Researcher: The target is a ubiquitin-like domain-containing protein from Neognathae: MAVTVTLKTLQQQTFKIRMEPHETVRVLKEKIEAAKGPEAFPVSGQKLIYAGKILSDDVPIREYRIDERNFVVVMVTKVPPPPPWTL

The starting nanobody, numbered sequentially along its chain: QVQLVESGGGLVQAGDSLRLACAASGINIEVYDMGWFRQAPGKEREYIARIDFLGDRPYYADSVKGRYTISRDNAKNTAYLQMNSLKPEDTANYYCAAQDILKYYFEGKLEFYWGQGTQVTVSS

Computed backbone of the complex, before any changes:
């Protein structure tokens, strides 16, 4: 039974990736790289966030019980930090 | 409800070390930027250190660079501040802070959760 994952980028773009339930988060990252390009979304730089958790590479996607109507946020480690904390 | 509870403060001598801890509940710190501020008597609250969640990259204010180390242990939901070579001018109330970085990126809001503070006093 395929799982559709809805991704959201920092630029607020959304897109969908179909997964088999046994496929791991690493496979999802590979599909994201293929869809968005290795320059912007290299697998090694991706962090995927769902329901307040960072998704782990070797975990099958079904373990997170992702609802298609909810976003998985995709971020990359190359994003500059926000400005220094000042009051 | 979010709580940040600092511990590890106390009275020490100049040159000593202390390790502060910030135990969090109500949030998962692995998706937050964590950091520390301090406020000396009669002064404004001063930013001293931050560790981002995206790359676990530490950032330091010049006043503490080289002497302080920020870290986190996501499994314990706790952030730490190791303070070495302490000076009397480091005497302050130390506050843990957490920022929801997704709220910053998606909503443009720089809002903090704050702890109640832990006092560090360095005598000469």
């Amino acid at each position: 039974m395929a799982v559709t994952v809805t991704l959201k980028t920092l630029q607020q773009q959304t897109f969908k990736i179909r997964m088999e339930p046994h496929e791991t988060v690493r496979v999802l990252k590979e599909k994201i790289e293929a869809a968005k390009g290795p320059e912007a979304f290299p697998v090694s730089g991706q962090k995927l966030i769902y329901a307040g958790k960072i998704l782990s590479d070797d975990v099958p996607i079904r373990e997170y019980r992702i609802d298609e109507r909810n976003f998985v946020v995709v971020m990359v480690t190359k994003v500059p930090p926000p400005p220094p904390w000042t009051l | 409800q979010v709580q940040l509870v600092e511990s590890g403060g106390g009275l020490v001598q100049a040159g000593d070390s202390l390790r502060l801890a910030c135990a969090a509940s109500g949030i998962n710190i692995e998706v937050y930027d964590m950091g520390w501020f301090r406020q000396a008597p009669g002064k404004e609250r001063e930013y001293i250190a931050r560790i981002d969640f995206l790359g676990d990259r530490p950032y330091y204010a010049d006043s503490v660079k080289g002497r302080y180390t920020i870290s986190r242990d996501n499994a314990k939901n706790t952030a730490y501040l190791q303070m070495n070579s302490l000076k009397p001018e480091d005497t302050a109330n130390y506050y843990c802070a957490a920022q929801d970085i997704l709220k910053y990126y998606f909503e443009g809001k720089l809002e903090f959760y704050w702890g109640q503070g832990t006092q560090v006093t360095v005598s000469s």

Modeller: Every structure and effect on binding described here is computed, not measured.

Researcher: What does Val31Ala do in the binder's CDR1?

Modeller: It is computed to be unfavorable. Valine rests against the target's Gly52 and Ile54, while alanine yields no reliable model of the complex. The smaller side chain may leave that surface uncovered.

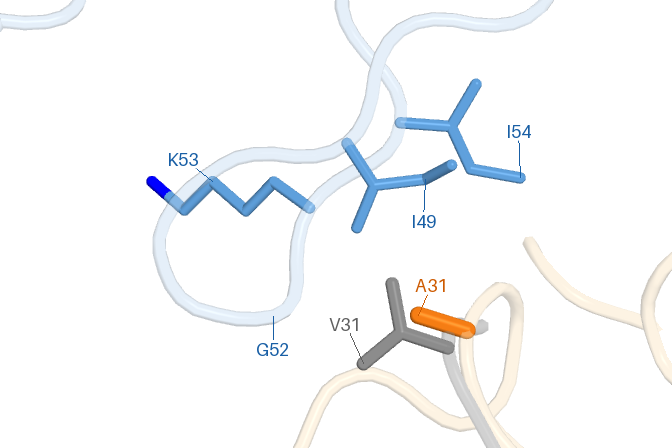
Val31Ala beside target Ile49, Gly52, Lys53 and Ile54, with the old side chain gray, the new one orange and target residues blue. Dashes in these pictures mark polar contacts in a single prediction; the text counts only contacts that most of the models share.

Researcher: And Gly55Arg/Leu110Arg, in CDR2 and CDR3?

Modeller: This pair is computed to be favorable and becomes the parent sequence. Neither original residue holds a steady contact. Arg55 hydrogen-bonds to the target backbone at Thr77 and Val79 and lies against Pro81, while Arg110 grazes Pro84 to Thr86. Binder Arg50 and Arg57 each lose a backbone bond. Arginine's reach and hydrogen-bond donors suit exposed carbonyls, though neither mutation is tested alone.

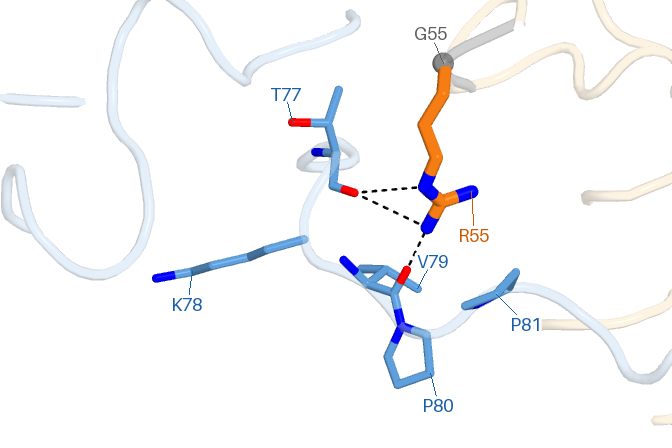
Gly55Arg with the target segment from Thr77 to Pro81.

Researcher: How does Asp52Glu/Leu102His compare with that parent sequence?

Modeller: It is computed to be unfavorable. Binder residue 52, in CDR2, only skims the target's prolines in either form. In CDR3, Leu102 sits against target Ile49, whereas histidine just brushes Val73. A polar ring may be a poor match for this hydrophobic strand surface.

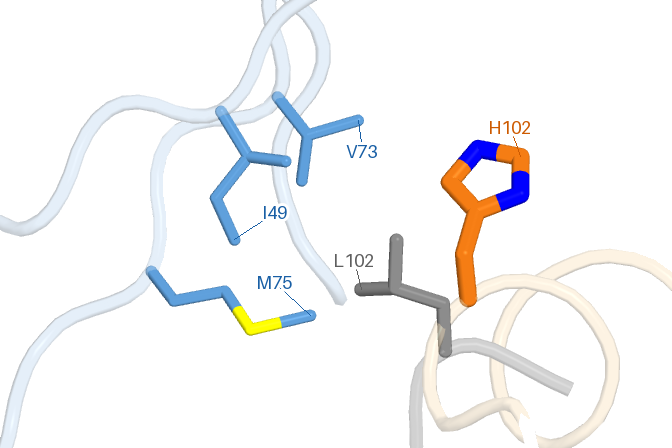
Leu102His near target Ile49, Val73 and Met75.

Researcher: What about Arg50Tyr in CDR2?

Modeller: The mutation is computed to be favorable, so it joins the parent sequence. Both side chains lie against target Trp85, but an uncharged aromatic ring may fit the indole better. Binder Arg110 also gains contact with target Pro83, including a backbone hydrogen bond, although binder Arg45 loses target Leu87.

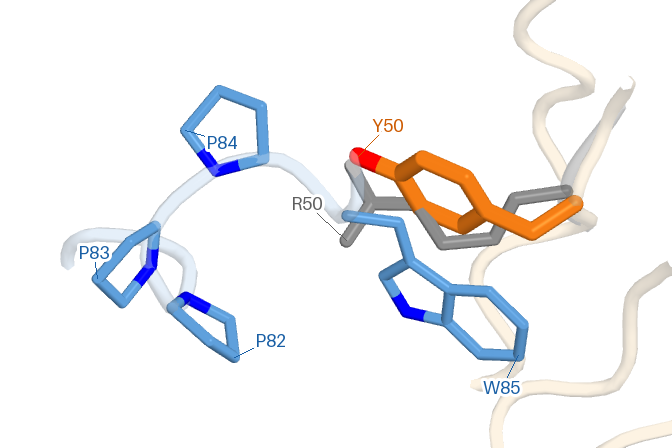
Arg50Tyr with target Pro82 to Trp85.

Researcher: Next is Gly35Leu/Phe112Trp, in CDR1 and CDR3.

Modeller: That is computed to be strongly unfavorable. Both larger side chains touch target Trp85, but binder Ala97 loses contact with it and Gln99 loses its hydrogen bond to it. The added bulk probably crowds the space the tryptophan occupies.

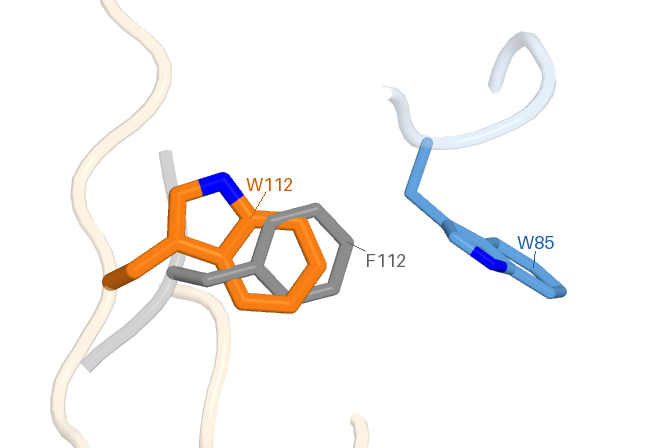
Phe112Trp beside target Trp85.

Researcher: What happens with Gln99Arg/Phe112Ile, both in CDR3?

Modeller: Together they are computed to be unfavorable. Arg99 still touches target Trp85, but trades glutamine's hydrogen bond to it for one to the Pro83 backbone, which binder Arg110 stops making. Ile112 stays against Trp85, while binder Tyr47 loses it. Either mutation could be disturbing the tryptophan's seat.

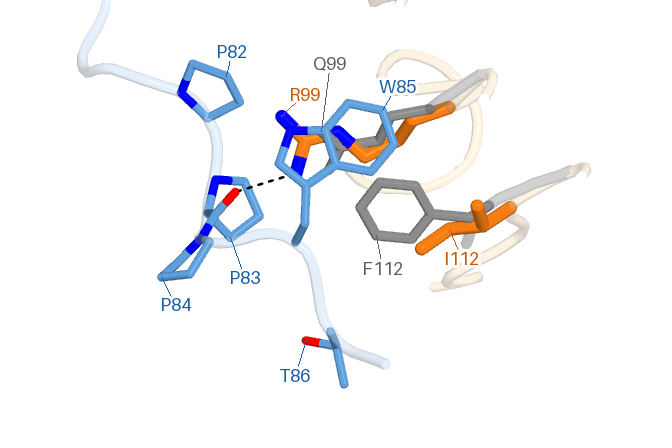
Gln99Arg/Phe112Ile with target Pro82 to Thr86.

Researcher: And Leu102Asp/Tyr105His in the same loop?

Modeller: The effect is computed to be very unfavorable. In the parent sequence, Leu102 covers target Ile49, and Tyr105 touches Leu10, Met75 and Val79 while hydrogen-bonding to the Pro80 backbone. The variant has no dependable placement on the target. Charged or more polar replacements plausibly suit this greasy patch badly.

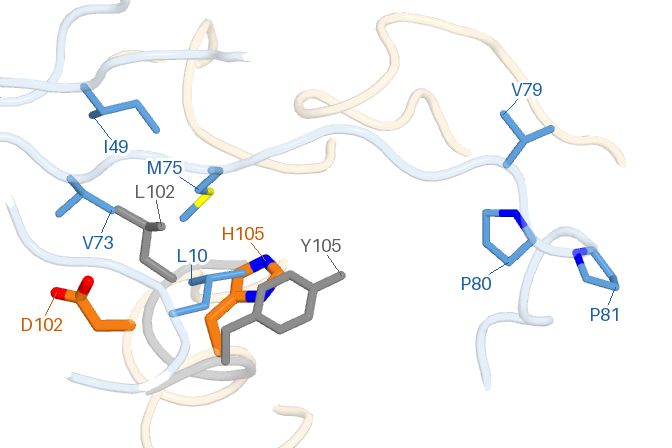
Leu102Asp/Tyr105His near target Leu10, Ile49, Met75, Val79 and Pro80.

Researcher: How does Asp33Met/Arg55Trp fare, in CDR1 and CDR2?

Modeller: It is computed to be markedly unfavorable. Binder residue 33 only grazes target Trp85 either way. Trp55 lies against target Lys47, Met75 and Thr77 but lacks arginine's backbone bonds to Thr77 and Val79, and binder Gln99 loses its bond to Trp85. The new packing apparently cannot replace those polar links.

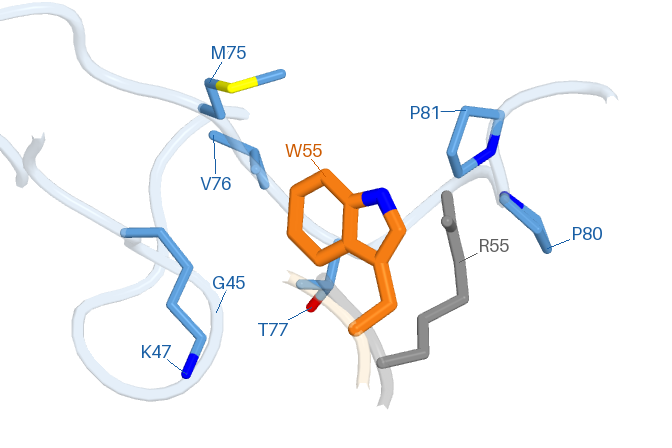
Arg55Trp near target Lys47, Met75, Thr77 and Pro81.

Researcher: What about Gly35Leu/Gln99Lys?

Modeller: This combination is computed to be highly unfavorable. Leu35 finds no stable partner, and Lys99 touches target Leu87 instead of bonding to Trp85. Binder Phe37, Tyr47 and Tyr50 all lose Trp85, with the tyrosines meeting Pro84 instead. The target's tail appears to slip out of position.

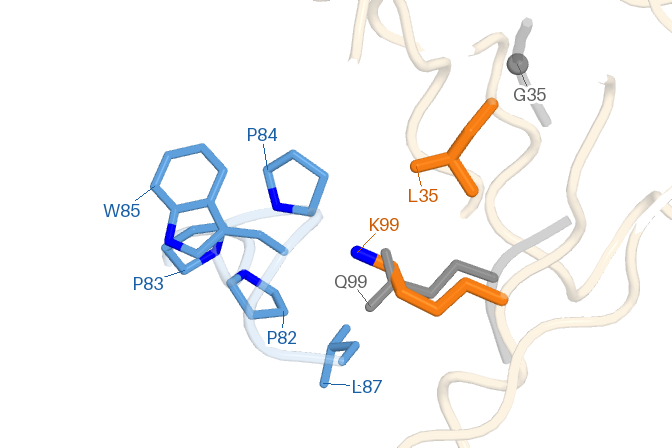
Gly35Leu/Gln99Lys with target Pro84, Trp85 and Leu87.

Researcher: And the same lysine in Tyr50Ile/Gln99Lys?

Modeller: That too is computed to be strongly unfavorable. Ile50 touches target Pro84 and Trp85, and Lys99 touches Trp85 without a hydrogen bond. Binder Tyr104 loses contact with target Pro83, and Arg110 loses its bond there. Lysine cannot accept a hydrogen bond from the indole NH, a possible liability in both pairs, though losing the ring at 50 may also matter.

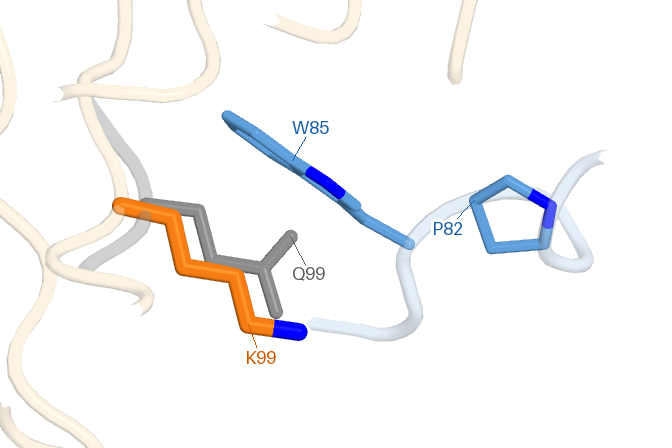
Gln99Lys beside target Pro82 and Trp85.

Researcher: What does Asn28Ser/Gln99Glu do, in CDR1 and CDR3?

Modeller: It is computed to be favorable, and both mutations enter the parent sequence. Glu99 keeps the contact and hydrogen bond with target Trp85, and a carboxylate may be a better acceptor than an amide. Ser28 gives up asparagine's bond to the target's Gly52 backbone, while binder Glu30 gains contact with target Lys53. The credit cannot be divided between the mutations.

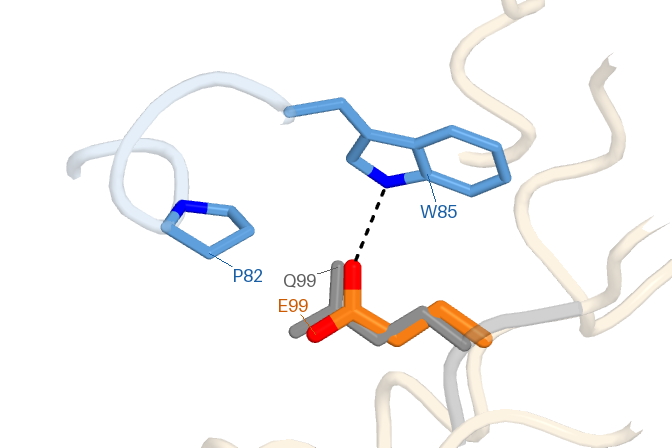
Gln99Glu beside target Pro82 and Trp85.

Researcher: How about Tyr50Phe alone?

Modeller: Removing that hydroxyl is computed to be unfavorable. Both rings lie against target Trp85, so the contacts do not explain the difference. A polar role for the hydroxyl is plausible.

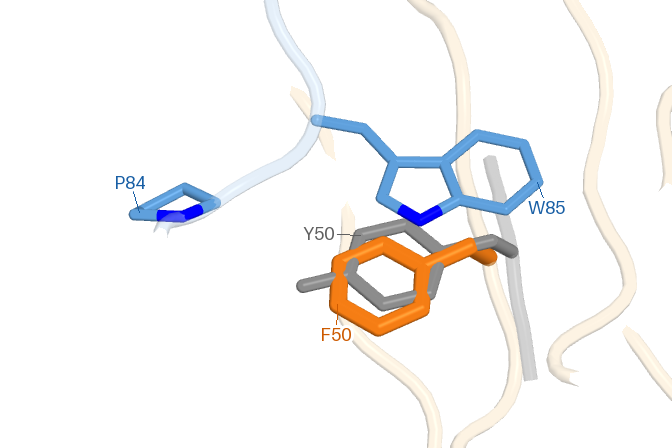
Tyr50Phe with target Pro84 and Trp85.

Researcher: And Tyr104Phe/Phe112Leu in CDR3?

Modeller: The pair is computed to be unfavorable. Phe104 keeps target Pro82 and Pro83, and Leu112 keeps Trp85, but binder Tyr47 loses Trp85. That also happens in the trial containing Ile112, which hints that phenylalanine helps seat the tryptophan. The missing hydroxyl at 104 could contribute too.

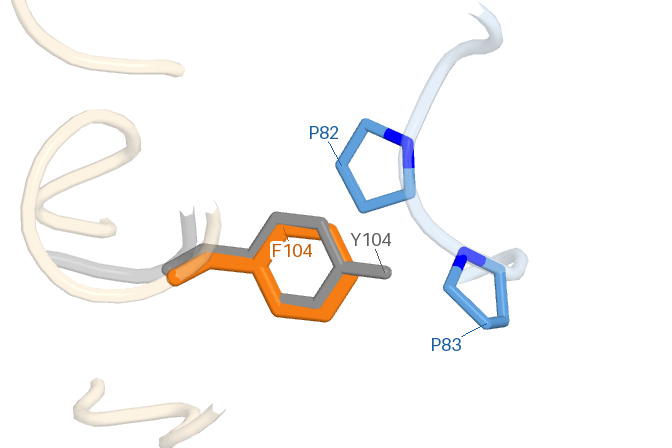
Tyr104Phe beside target Pro82 and Pro83.

Researcher: What follows from Leu102Arg/Phe106Arg, also in CDR3?

Modeller: The result is computed to be very unfavorable. Phe106 spreads across target Lys8, Thr9, Leu10, Gln12 and Val73, whereas arginine retains only Gln12. Arg102 touches target Met75 instead of Ile49. Lost hydrophobic cover is a likely cause, perhaps with repulsion from target Lys8.

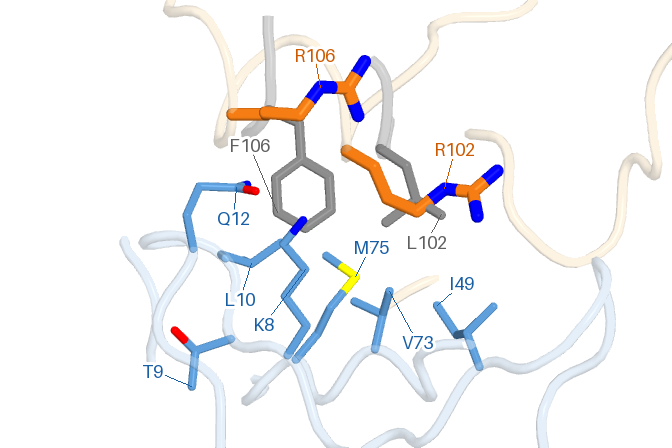
Leu102Arg/Phe106Arg near target Lys8, Leu10, Gln12, Ile49, Val73 and Met75.

Researcher: And Val31Gln/Phe106Met?

Modeller: These are computed to be strongly unfavorable together. Val31 touches target Ile49, Gly52, Lys53 and Ile54, but glutamine keeps only Gly52. Met106 holds only Lys8 and Leu10 of phenylalanine's target partners. Since methionine is also hydrophobic, shape may matter as well as greasiness.

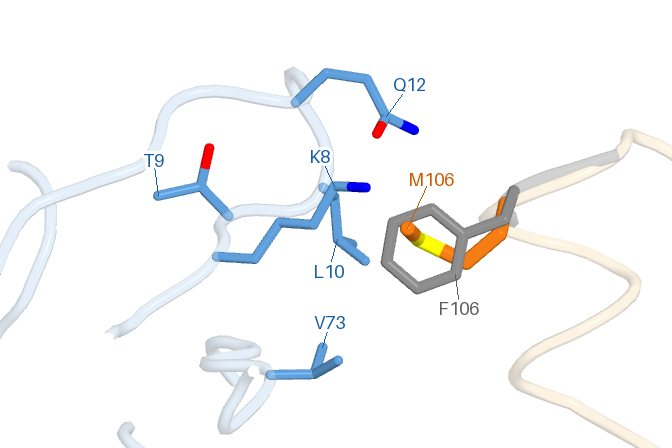
Phe106Met near target Lys8, Thr9, Leu10, Gln12 and Val73.

Researcher: What does Tyr104Trp do?

Modeller: It is computed to be roughly neutral, and the parent sequence keeps tyrosine. Either ring lies against target Pro82 and Pro83, a common aromatic pairing with proline. The larger one adds no partner, and binder Phe106 loses target Thr9.

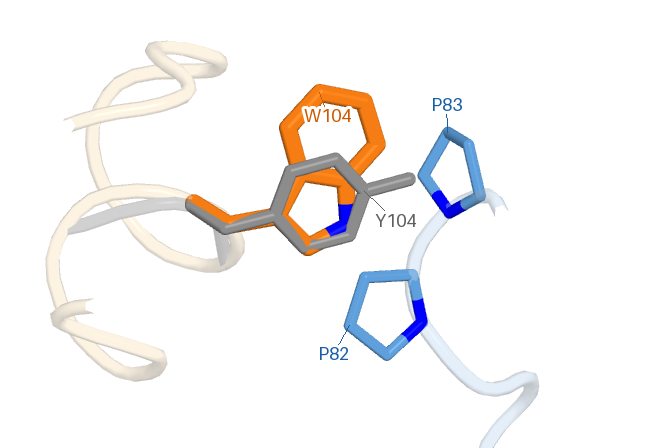
Tyr104Trp beside target Pro82 and Pro83.

Researcher: How does Glu30Asp/Phe53Met fare, in CDR1 and CDR2?

Modeller: It is computed to be favorable and becomes the parent sequence. Asp30 retains target Lys53 and Ile54 and adds a hydrogen bond to the Ile54 backbone. Met53 keeps target Met75 but gives up Ile49 and Ile54, and binder Val31 loses Lys53 and Ile54. The shorter acid's bond may outweigh the lost packing, but the mutations are not separated.

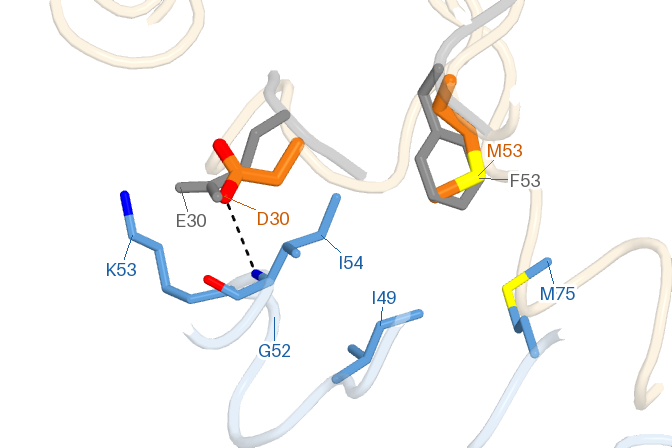
Glu30Asp/Phe53Met near target Ile49, Lys53, Ile54 and Met75.

Researcher: Which design is best overall?

Modeller: The one carrying Asn28Ser/Glu30Asp/Arg50Tyr/Phe53Met/Gly55Arg/Gln99Glu/Leu110Arg. It is computed to be far more favorable than the start, with a confidently predicted interface.

Its sequence is: QVQLVESGGGLVQAGDSLRLACAASGISIDVYDMGWFRQAPGKEREYIAYIDMLRDRPYYADSVKGRYTISRDNAKNTAYLQMNSLKPEDTANYYCAAEDILKYYFEGKREFYWGQGTQVTVSS

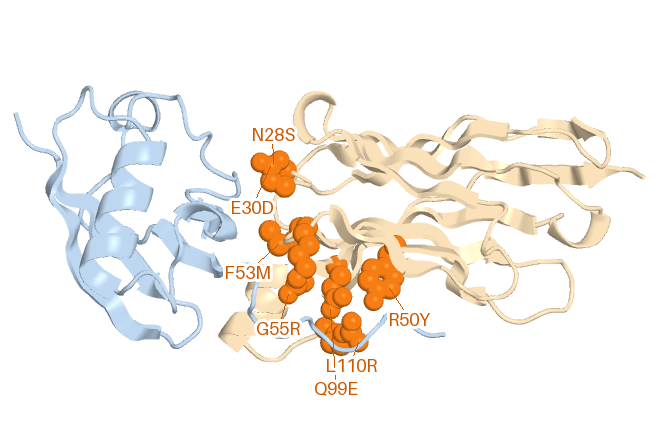
The whole final complex, with the target pale blue, the binder pale orange and side chains that differ from the start as orange spheres.

Researcher: What does this target want from a binder?

Modeller: The predictions favor a snug, largely aromatic seat for target Trp85, built from binder Phe37, Tyr47, Tyr50, Ala97 and Phe112, with a hydrogen-bond acceptor such as Glu99. Tyrosine is preferred to arginine or phenylalanine at 50, and in the final model it bonds to the Trp85 backbone, possibly explaining the hydroxyl's value.

Along the target's proline-rich stretch, they favor arginines at binder 55 and 110 to bond with the backbone, and tyrosine or tryptophan at 104 against the prolines. The target's strands and neighboring loops call for hydrophobic cover from binder Val31, Met53, Leu54, Leu102, Tyr105 and Phe106, with Ser28 and Asp30 making backbone bonds at the edge.

The predictions discourage alanine at binder 31, leucine at 35, positive charge at 99, polar replacements at 102 and 105, and giving up Arg55, Phe106 or Phe112. Most of these warnings come from paired mutations, so they are firmer for the combinations than for any single position.